Mutating a minibinder against an LprI-like domain

A tryptophan on a loop is the most distinctive residue of this site on the lysozyme inhibitor LprI-like N-terminal domain-containing protein from Enterobacteriaceae. The binder is a 91-residue minibinder. Structures and outcomes alike are computed rather than measured, with each effect coming from a comparison of predicted interfaces.

Target sequence: MTGSIIRFTPARIKWVALAALMSLSYCAAYAAETPASILGAWRIISAEPDHQATARVSTIPGDPRYVGRVIHLDGNSAYGELIWDVDCQQPTYTPQSLMTLDEAILKTSGERYVEPKTPVAKDFGFEQPGNLKITPILIQCKSGYLSTDGVSIKNWVALLSDDSAVMNWFDNSYVVMQRVKSGEKAKPSFSCDAKLNAIEQTICSSDDLSSWDRSVTDAYTIQLQQQQEIDPADKAALAGMKAAQRDWLKKRNQCQTDEACLTKSMQQRTFELVSKIQ

Starting binder: MSRRKAKKFDEEELEGHASYMLSMSLRYLRAYLKKHPEYGAGKRKELKKRHKREVEAKVKRFIEMLASPDVDTEKLKEMLFKKYRKELAKI

Folding the sequences together gives this model.
Amino acid sequence: MTGSIIRFTPARIKWVALAALMSLSYCAAYAAETPASILGAWRIISAEPDHQATARVSTIPGDPRYVGRVIHLDGNSAYGELIWDVDCQQPTYTPQSLMTLDEAILKTSGERYVEPKTPVAKDFGFEQPGNLKITPILIQCKSGYLSTDGVSIKNWVALLSDDSAVMNWFDNSYVVMQRVKSGEKAKPSFSCDAKLNAIEQTICSSDDLSSWDRSVTDAYTIQLQQQQEIDPADKAALAGMKAAQRDWLKKRNQCQTDEACLTKSMQQRTFELVSKIQ
Amino acid sequence: MSRRKAKKFDEEELEGHASYMLSMSLRYLRAYLKKHPEYGAGKRKELKKRHKREVEAKVKRFIEMLASPDVDTEKLKEMLFKKYRKELAKI
């Protein structure tokens, strides 16, 4: 511990002030290597697998399990909202060399079987060009992990702009995140301005519940759309999917206004629906 | 600290999630090969070998990271991958 405070006579303050300013600039340079700009709350707005990879096991396009979740990157911890996340304790954020978005993606993408074998940003639906220069920041945890990738595969995050970031994700996929601003809330699948029953009012009152409500609806919509693409004439399959959703809604409503019950019900349904999407 | 405890899966939950991952991965491979009827037996064999390597690594990591302490993960992996390899061989 260097708890001593250096005190000088007035005659020496001129030179110490210059040295202190140089020291403060030097310390600011060391602190500037800490990526304060990446800290904060980040909402996942997209999740994309490599559509040309066949060894995919989990992530689907626009994956409702991930889209809508908030990732918190703080100095003392990093954590997400997934049911399997474990708080990343004492994270370190280590800037890597400046590189292109394409180069960063190549480092964490999976194998392709045929040409073109090199994944590029365009393949994951990025709005940004692949030659965009970014600084990937490695996230390392003393204990815990942010996602299943955080323990065995180091997560990196990079700013795409002041309020947009990319993170590599499980299954050699990528999520794009938007900075959460003060007062911002997720919108559920229904209007919160309408006349609402007590359960709907409870959902609208919570960012977390609103986000999961939208995720269930998005997963259900993807399921229906996929069935229409597979066999639009199979009305029994479509009717079965609609009946299952109504039955689930009855179960969810047994939670009444219990927020933990509602969250668990919607999380489980989202994961169940996604596991059936082909 | 304890606000955000990870959920560890019991054996039934873990088997369910891992089984779906393996099944979905086989479905993706089948769909891909259906779109490429020009591929010969050698190419198909190479693709299946790569698929097996990559998929088993991902599912192994999932099982090992998320299993509750009382789950015999080695036995579960052996059972799941035996079934997966049998289905893969049919492709």

All mutations are in the binder. Each variant is made from, and compared with, the incumbent, meaning the best design so far.

Q: What does p.Phe9Ser, in the N-terminal loop, do?

A: Predicted binding is essentially unchanged. Phe9 only grazes target Trp84 and serine makes no lasting contact, so there seems to be little to lose in this pose. The starting design stays the incumbent.

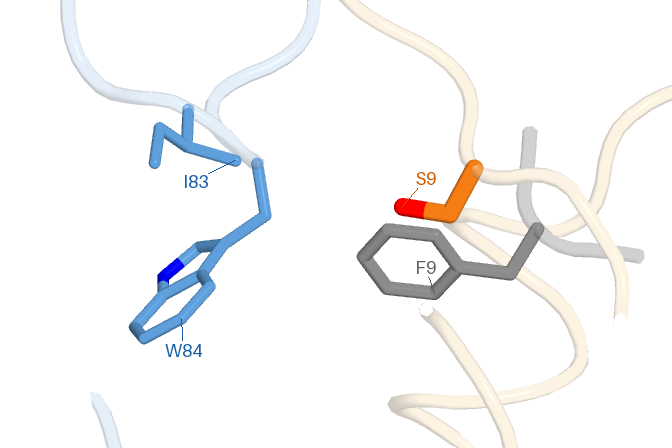
The p.Phe9Ser mutation beside target Ile83 and Trp84, with the old side chain gray, the new one orange and target residues blue. The close-ups each come from a single predicted structure, whose polar contacts are dashed; the text goes by what most predictions agree on, which may be fewer bonds.

Q: How does p.Tyr28Trp, in helix 1, fare?

A: It comes out about level in the prediction. Tyrosine rests against target Arg56, and the larger tryptophan also reaches Val57. The extra contact brings no clear benefit, and the mutation is not kept.

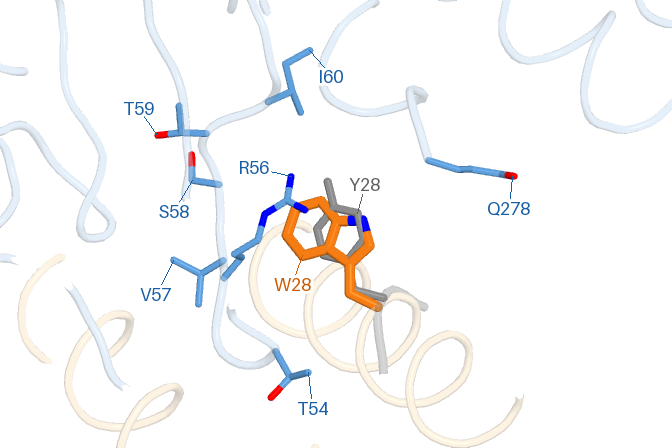
The p.Tyr28Trp mutation with target Arg56, Val57 and Gln278.

Q: What follows from p.Lys58Arg, in helix 2?

A: Predicted binding is greatly reduced. Both side chains form a salt bridge with target Asp171, hydrogen-bond to Asn172 and the Ala55 backbone, and lie against Val57. Arginine loses only the packing against Asp171. Its broad guanidinium group may fit poorly here, but the contacts do not explain so large a drop. Lysine stays.

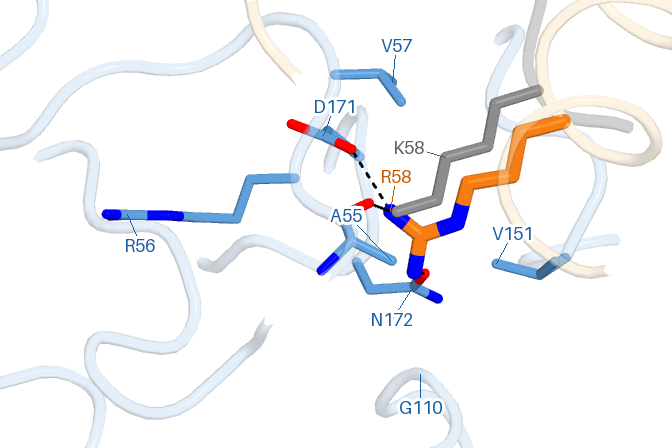
The p.Lys58Arg mutation among target Ala55, Val57, Asp171 and Asn172.

Q: What is the joint effect of p.Arg4Ser in the N-terminal loop, p.Leu29Asn in helix 1, and p.Leu47Val and p.Glu54His in helix 2?

A: The variant is less likely to bind, by the model, and is dropped. Serine gives up Arg4's contacts with target Tyr79, Gly80 and Asp87. Position 29 has little contact to lose, and Val47 still meets target Tyr113. His54 removes a like-charge pairing with target Glu111, but binder Arg53 loses its salt bridge to that glutamate. No single mutation can be blamed.

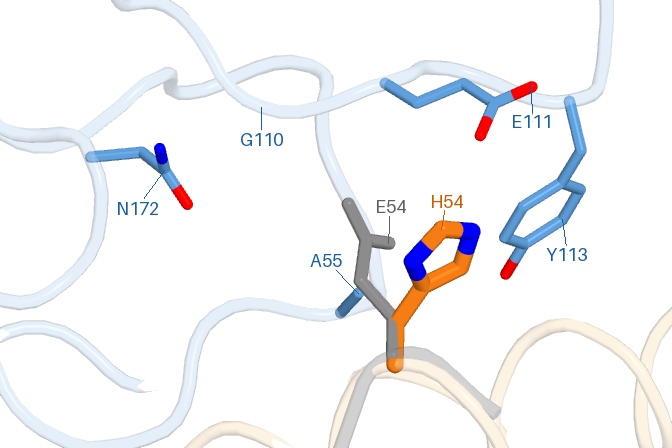
The p.Glu54His mutation near target Ala55, Glu111 and Tyr113.

Q: What happens with p.Tyr28Asn in helix 1 and p.Leu66Met in helix 2?

A: The pair is expected to enhance affinity, and this variant becomes the incumbent. Asn28 hydrogen-bonds to target Arg56, where tyrosine simply leans on it. The longer, flexible Met66 keeps leucine's contact with target Trp84 and adds Tyr145. Binder Lys7 also gains backbone hydrogen bonds with target Asp85 and Tyr145. Either mutation, or both, could be responsible.

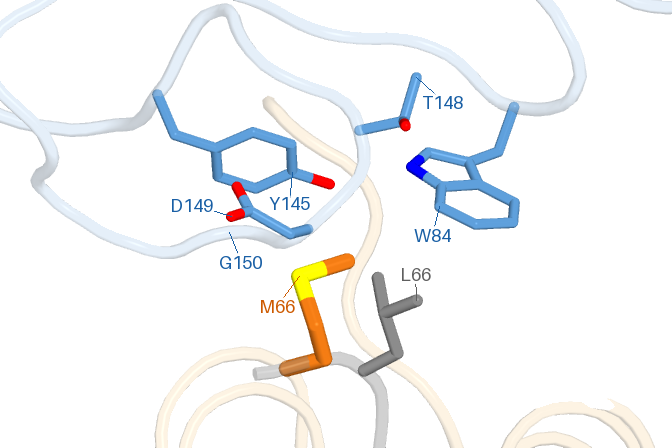
The p.Leu66Met mutation beside target Trp84, Tyr145 and Thr148.

Q: How do p.Arg27Pro and p.Tyr32Gln in helix 1 fare alongside p.His51Ile and p.Phe62Tyr in helix 2?

A: They come out far behind in the prediction and are discarded. Pro27 loses arginine's hydrogen bonds to the target backbone at Ser275 and Ile277, and Ile51 loses histidine's at Thr54. Gln32 and Tyr62 keep contact with target Thr54 and Trp84, respectively. The pose shifts, possibly because proline strains the helix, though its effect is not isolated.

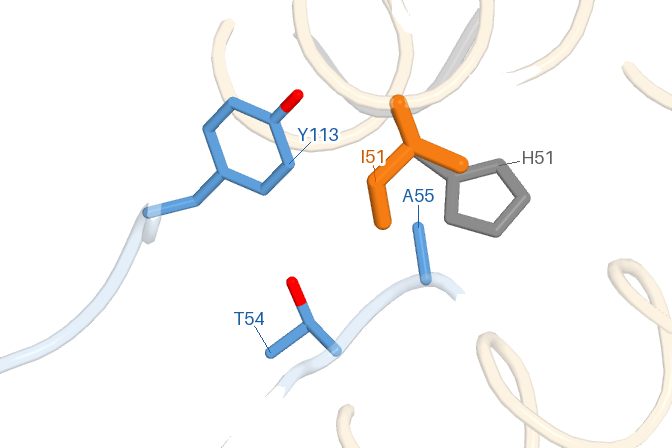
The p.His51Ile mutation with target Thr54, Ala55 and Tyr113.

Q: What comes of the loop mutations p.Ala6Val and p.Lys7Leu, with p.Tyr20Trp in helix 1 and p.Phe62Tyr in helix 2?

A: Predicted binding is about the same, so the incumbent stands. Val6 moves from target Asp87 and Tyr145 to Trp84 and Asp85, and Leu7 lacks lysine's backbone hydrogen bonds. Trp20 keeps tyrosine's contact with target Ser275, adds Ser58, Ile60 and Val274, and hydrogen-bonds to the Ile277 backbone. Tyr62 adds target Phe271. Gains and losses may cancel.

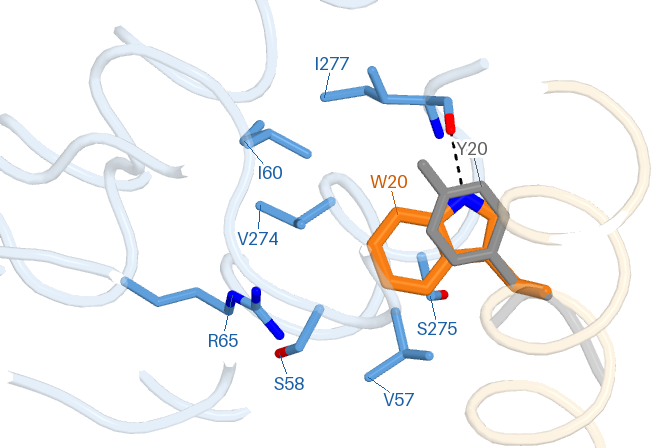
The p.Tyr20Trp mutation near target Ser58, Ile60, Val274 and Ser275, with the old binder laid onto the new pose.

Q: What about p.Arg3Pro and p.Tyr39Arg in loops, with p.Met24Glu and p.Ala31Asp in helix 1?

A: This set is expected to reduce affinity and is not kept. Met24 lies across target Val57, Ser58 and Ile60, whereas glutamate only brushes Arg56 and Val57. The other mutated positions have little or no target contact. A charge facing a largely nonpolar patch is a plausible cause, but is not tested alone.

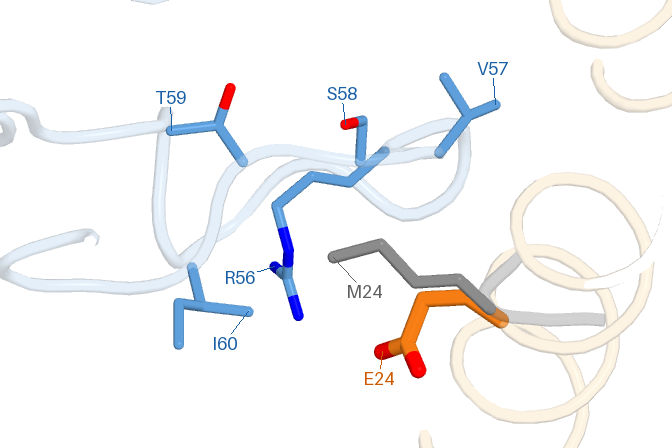
The p.Met24Glu mutation against the target loop from Arg56 to Ile60.

Q: What does p.Arg50His, in helix 2, do?

A: Predicted binding is improved, and His50 is carried forward. Arginine contacts only target Tyr113, while histidine fits against Glu111, Arg112 and Tyr113, although a backbone hydrogen bond is lost. Binder Lys43 and Glu46 also pick up target Tyr113. A compact, mostly neutral ring may suit this loop of mixed charges better than a long cation.

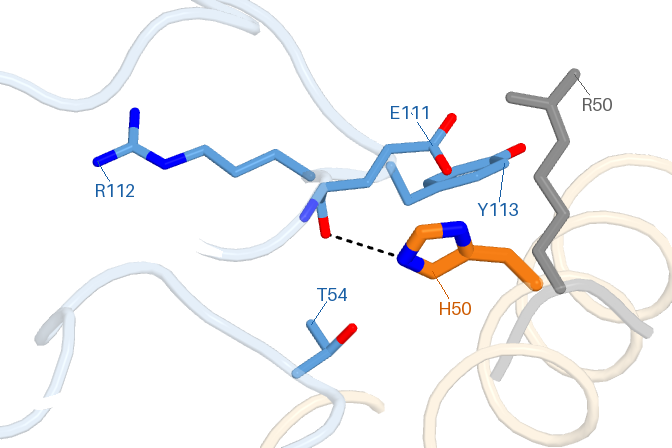
The p.Arg50His mutation beside target Glu111, Arg112 and Tyr113.

Q: How does p.Lys7Trp, in the N-terminal loop, compare with the incumbent?

A: It falls behind in the prediction, so lysine remains. Tryptophan still touches target Trp84, but the backbone hydrogen bonds with Asp85 and Tyr145 disappear. The pose shifts, and binder Ala6 leaves target Asp87 and Tyr145. The Leu7 variant loses the same bonds at no net cost, so either its other mutations compensate or tryptophan's bulk adds a penalty.

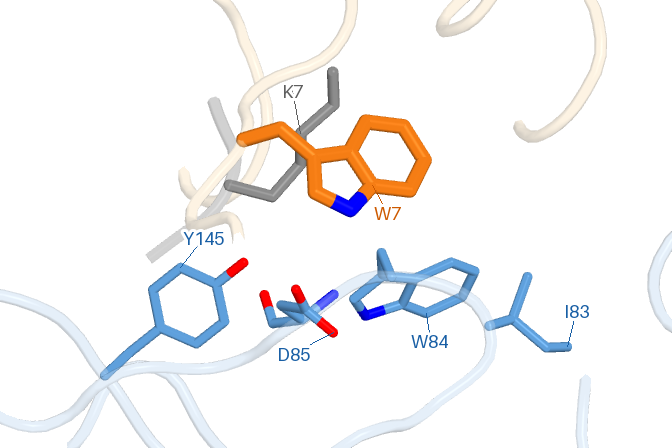
The p.Lys7Trp mutation with target Trp84, Asp85 and Tyr145.

Q: What results from p.Phe9Leu in the same loop and p.Ser25Thr in helix 1?

A: By the model, binding becomes less likely, and neither is kept. Phe9 now rests on target Trp84, a contact that leucine fails to hold. Thr25 retains serine's contact with target Val57 and adds a hydrogen bond to the Arg56 backbone. The Phe9 ring may matter more than it does in the starting pose, or branched threonine may suit the helix poorly.

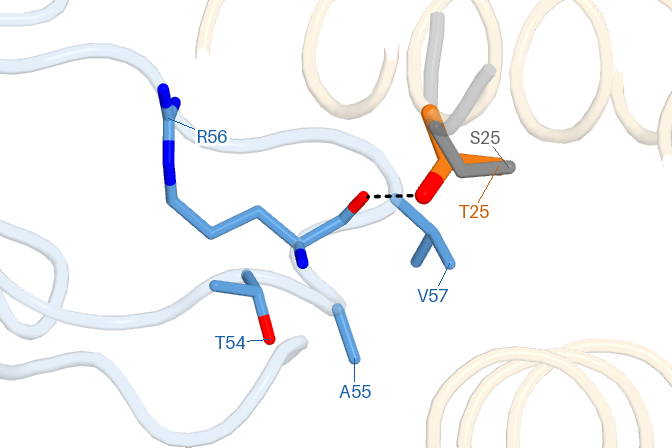
The p.Ser25Thr mutation near target Ala55, Arg56 and Val57.

Q: What is the effect of p.Lys5Gly in the N-terminal loop, p.Met21Gln and p.Met24Phe in helix 1, and p.Lys43Glu in helix 2?

A: The variant comes out ahead in the prediction and takes over as incumbent. Where Met24 reaches target Val57 and Ser58, phenylalanine also covers Arg56 and Ile60. Binder Ser25 and Asn28 pick up hydrogen bonds with target Arg56. Gln21 keeps methionine's contacts with target Val57 and Phe170, Gly5 stays peripheral, and Glu43 keeps a backbone hydrogen bond to target Tyr113 without the packing. Phe24 is a plausible contributor, but the gain belongs to the set.

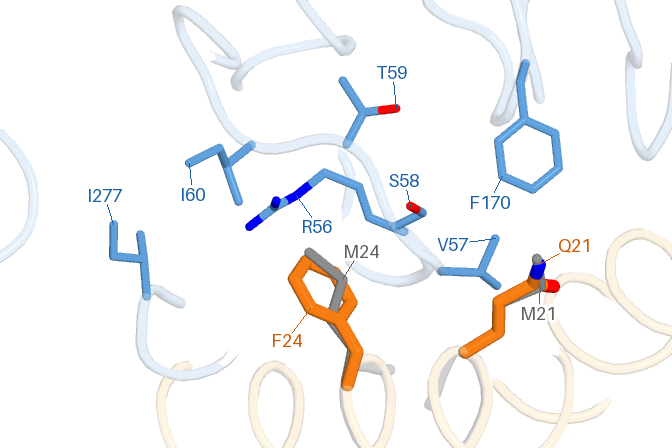
The p.Met24Phe and p.Met21Gln mutations with target Arg56, Val57, Ser58, Ile60 and Phe170.

Q: Where does p.Arg61Thr, in helix 2, leave the design?

A: Expected affinity hardly moves. Arginine only skims target Asp149 and Ser152, and threonine skims Asp149, which suggests that this position contributes little. The incumbent is retained.

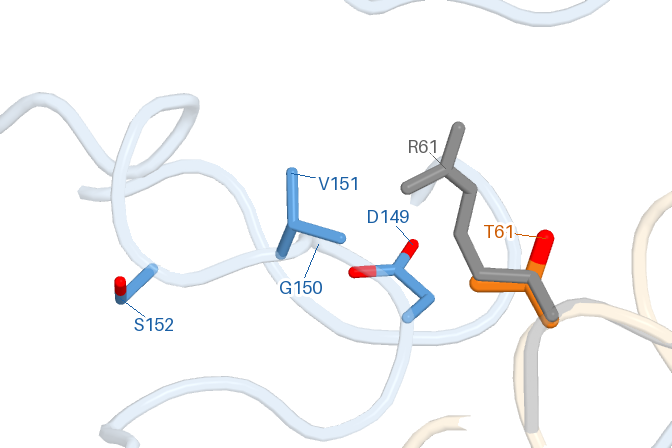
The p.Arg61Thr mutation near target Asp149 and Ser152.

Q: What does p.Phe24Ala, in helix 1, do?

A: Predicted binding is reduced, and phenylalanine stays. Its broad contact with target Arg56, Val57, Ser58 and Ile60 shrinks to a faint touch on Val57, and binder Ser25 loses its hydrogen bond to the target backbone. As a lone mutation, this supports the inference that the patch favors a large nonpolar side chain.

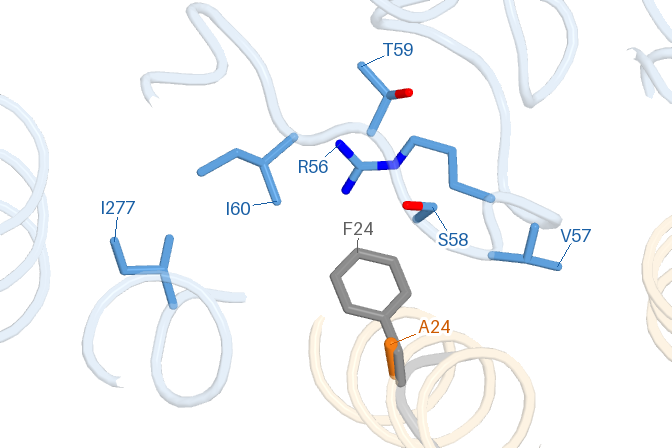
The p.Phe24Ala mutation against target Arg56, Val57, Ser58 and Ile60.

The best design overall carries p.Lys5Gly, p.Met21Gln, p.Met24Phe, p.Tyr28Asn, p.Lys43Glu, p.Arg50His and p.Leu66Met. It comes out far ahead of the start in the prediction, and its interface is modelled with confidence.

Final binder: MSRRGAKKFDEEELEGHASYQLSFSLRNLRAYLKKHPEYGAGERKELKKHHKREVEAKVKRFIEMMASPDVDTEKLKEMLFKKYRKELAKI

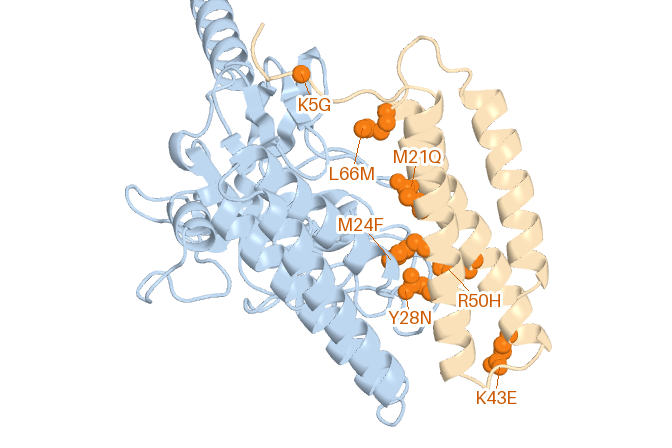
The final complex, with the target pale blue, the binder pale orange and side chains that differ from the start as orange spheres.

Against this target, the predictions favor a large nonpolar side chain such as phenylalanine at binder position 24, covering target Val57 and Ile60. They also favor lysine at 58, paired with target Asp171, and histidine at 50, against target Glu111 to Tyr113. Single mutations support all three choices. Asparagine at 28, bonding to target Arg56, and methionine at 66, spanning target Trp84 and Tyr145, are supported only as a pair. The favored pose also sets binder Phe9 and Phe62 against target Trp84, with the binder backbone at Lys7 bonded to target Asp85 and Tyr145.

Extra contact alone, as with tryptophan at 28, need not improve predicted binding. The predictions disfavor arginine at 58, alanine at 24 and tryptophan at 7. On the weaker evidence of combined mutations, they also argue against a negative charge at 24 and proline at 27.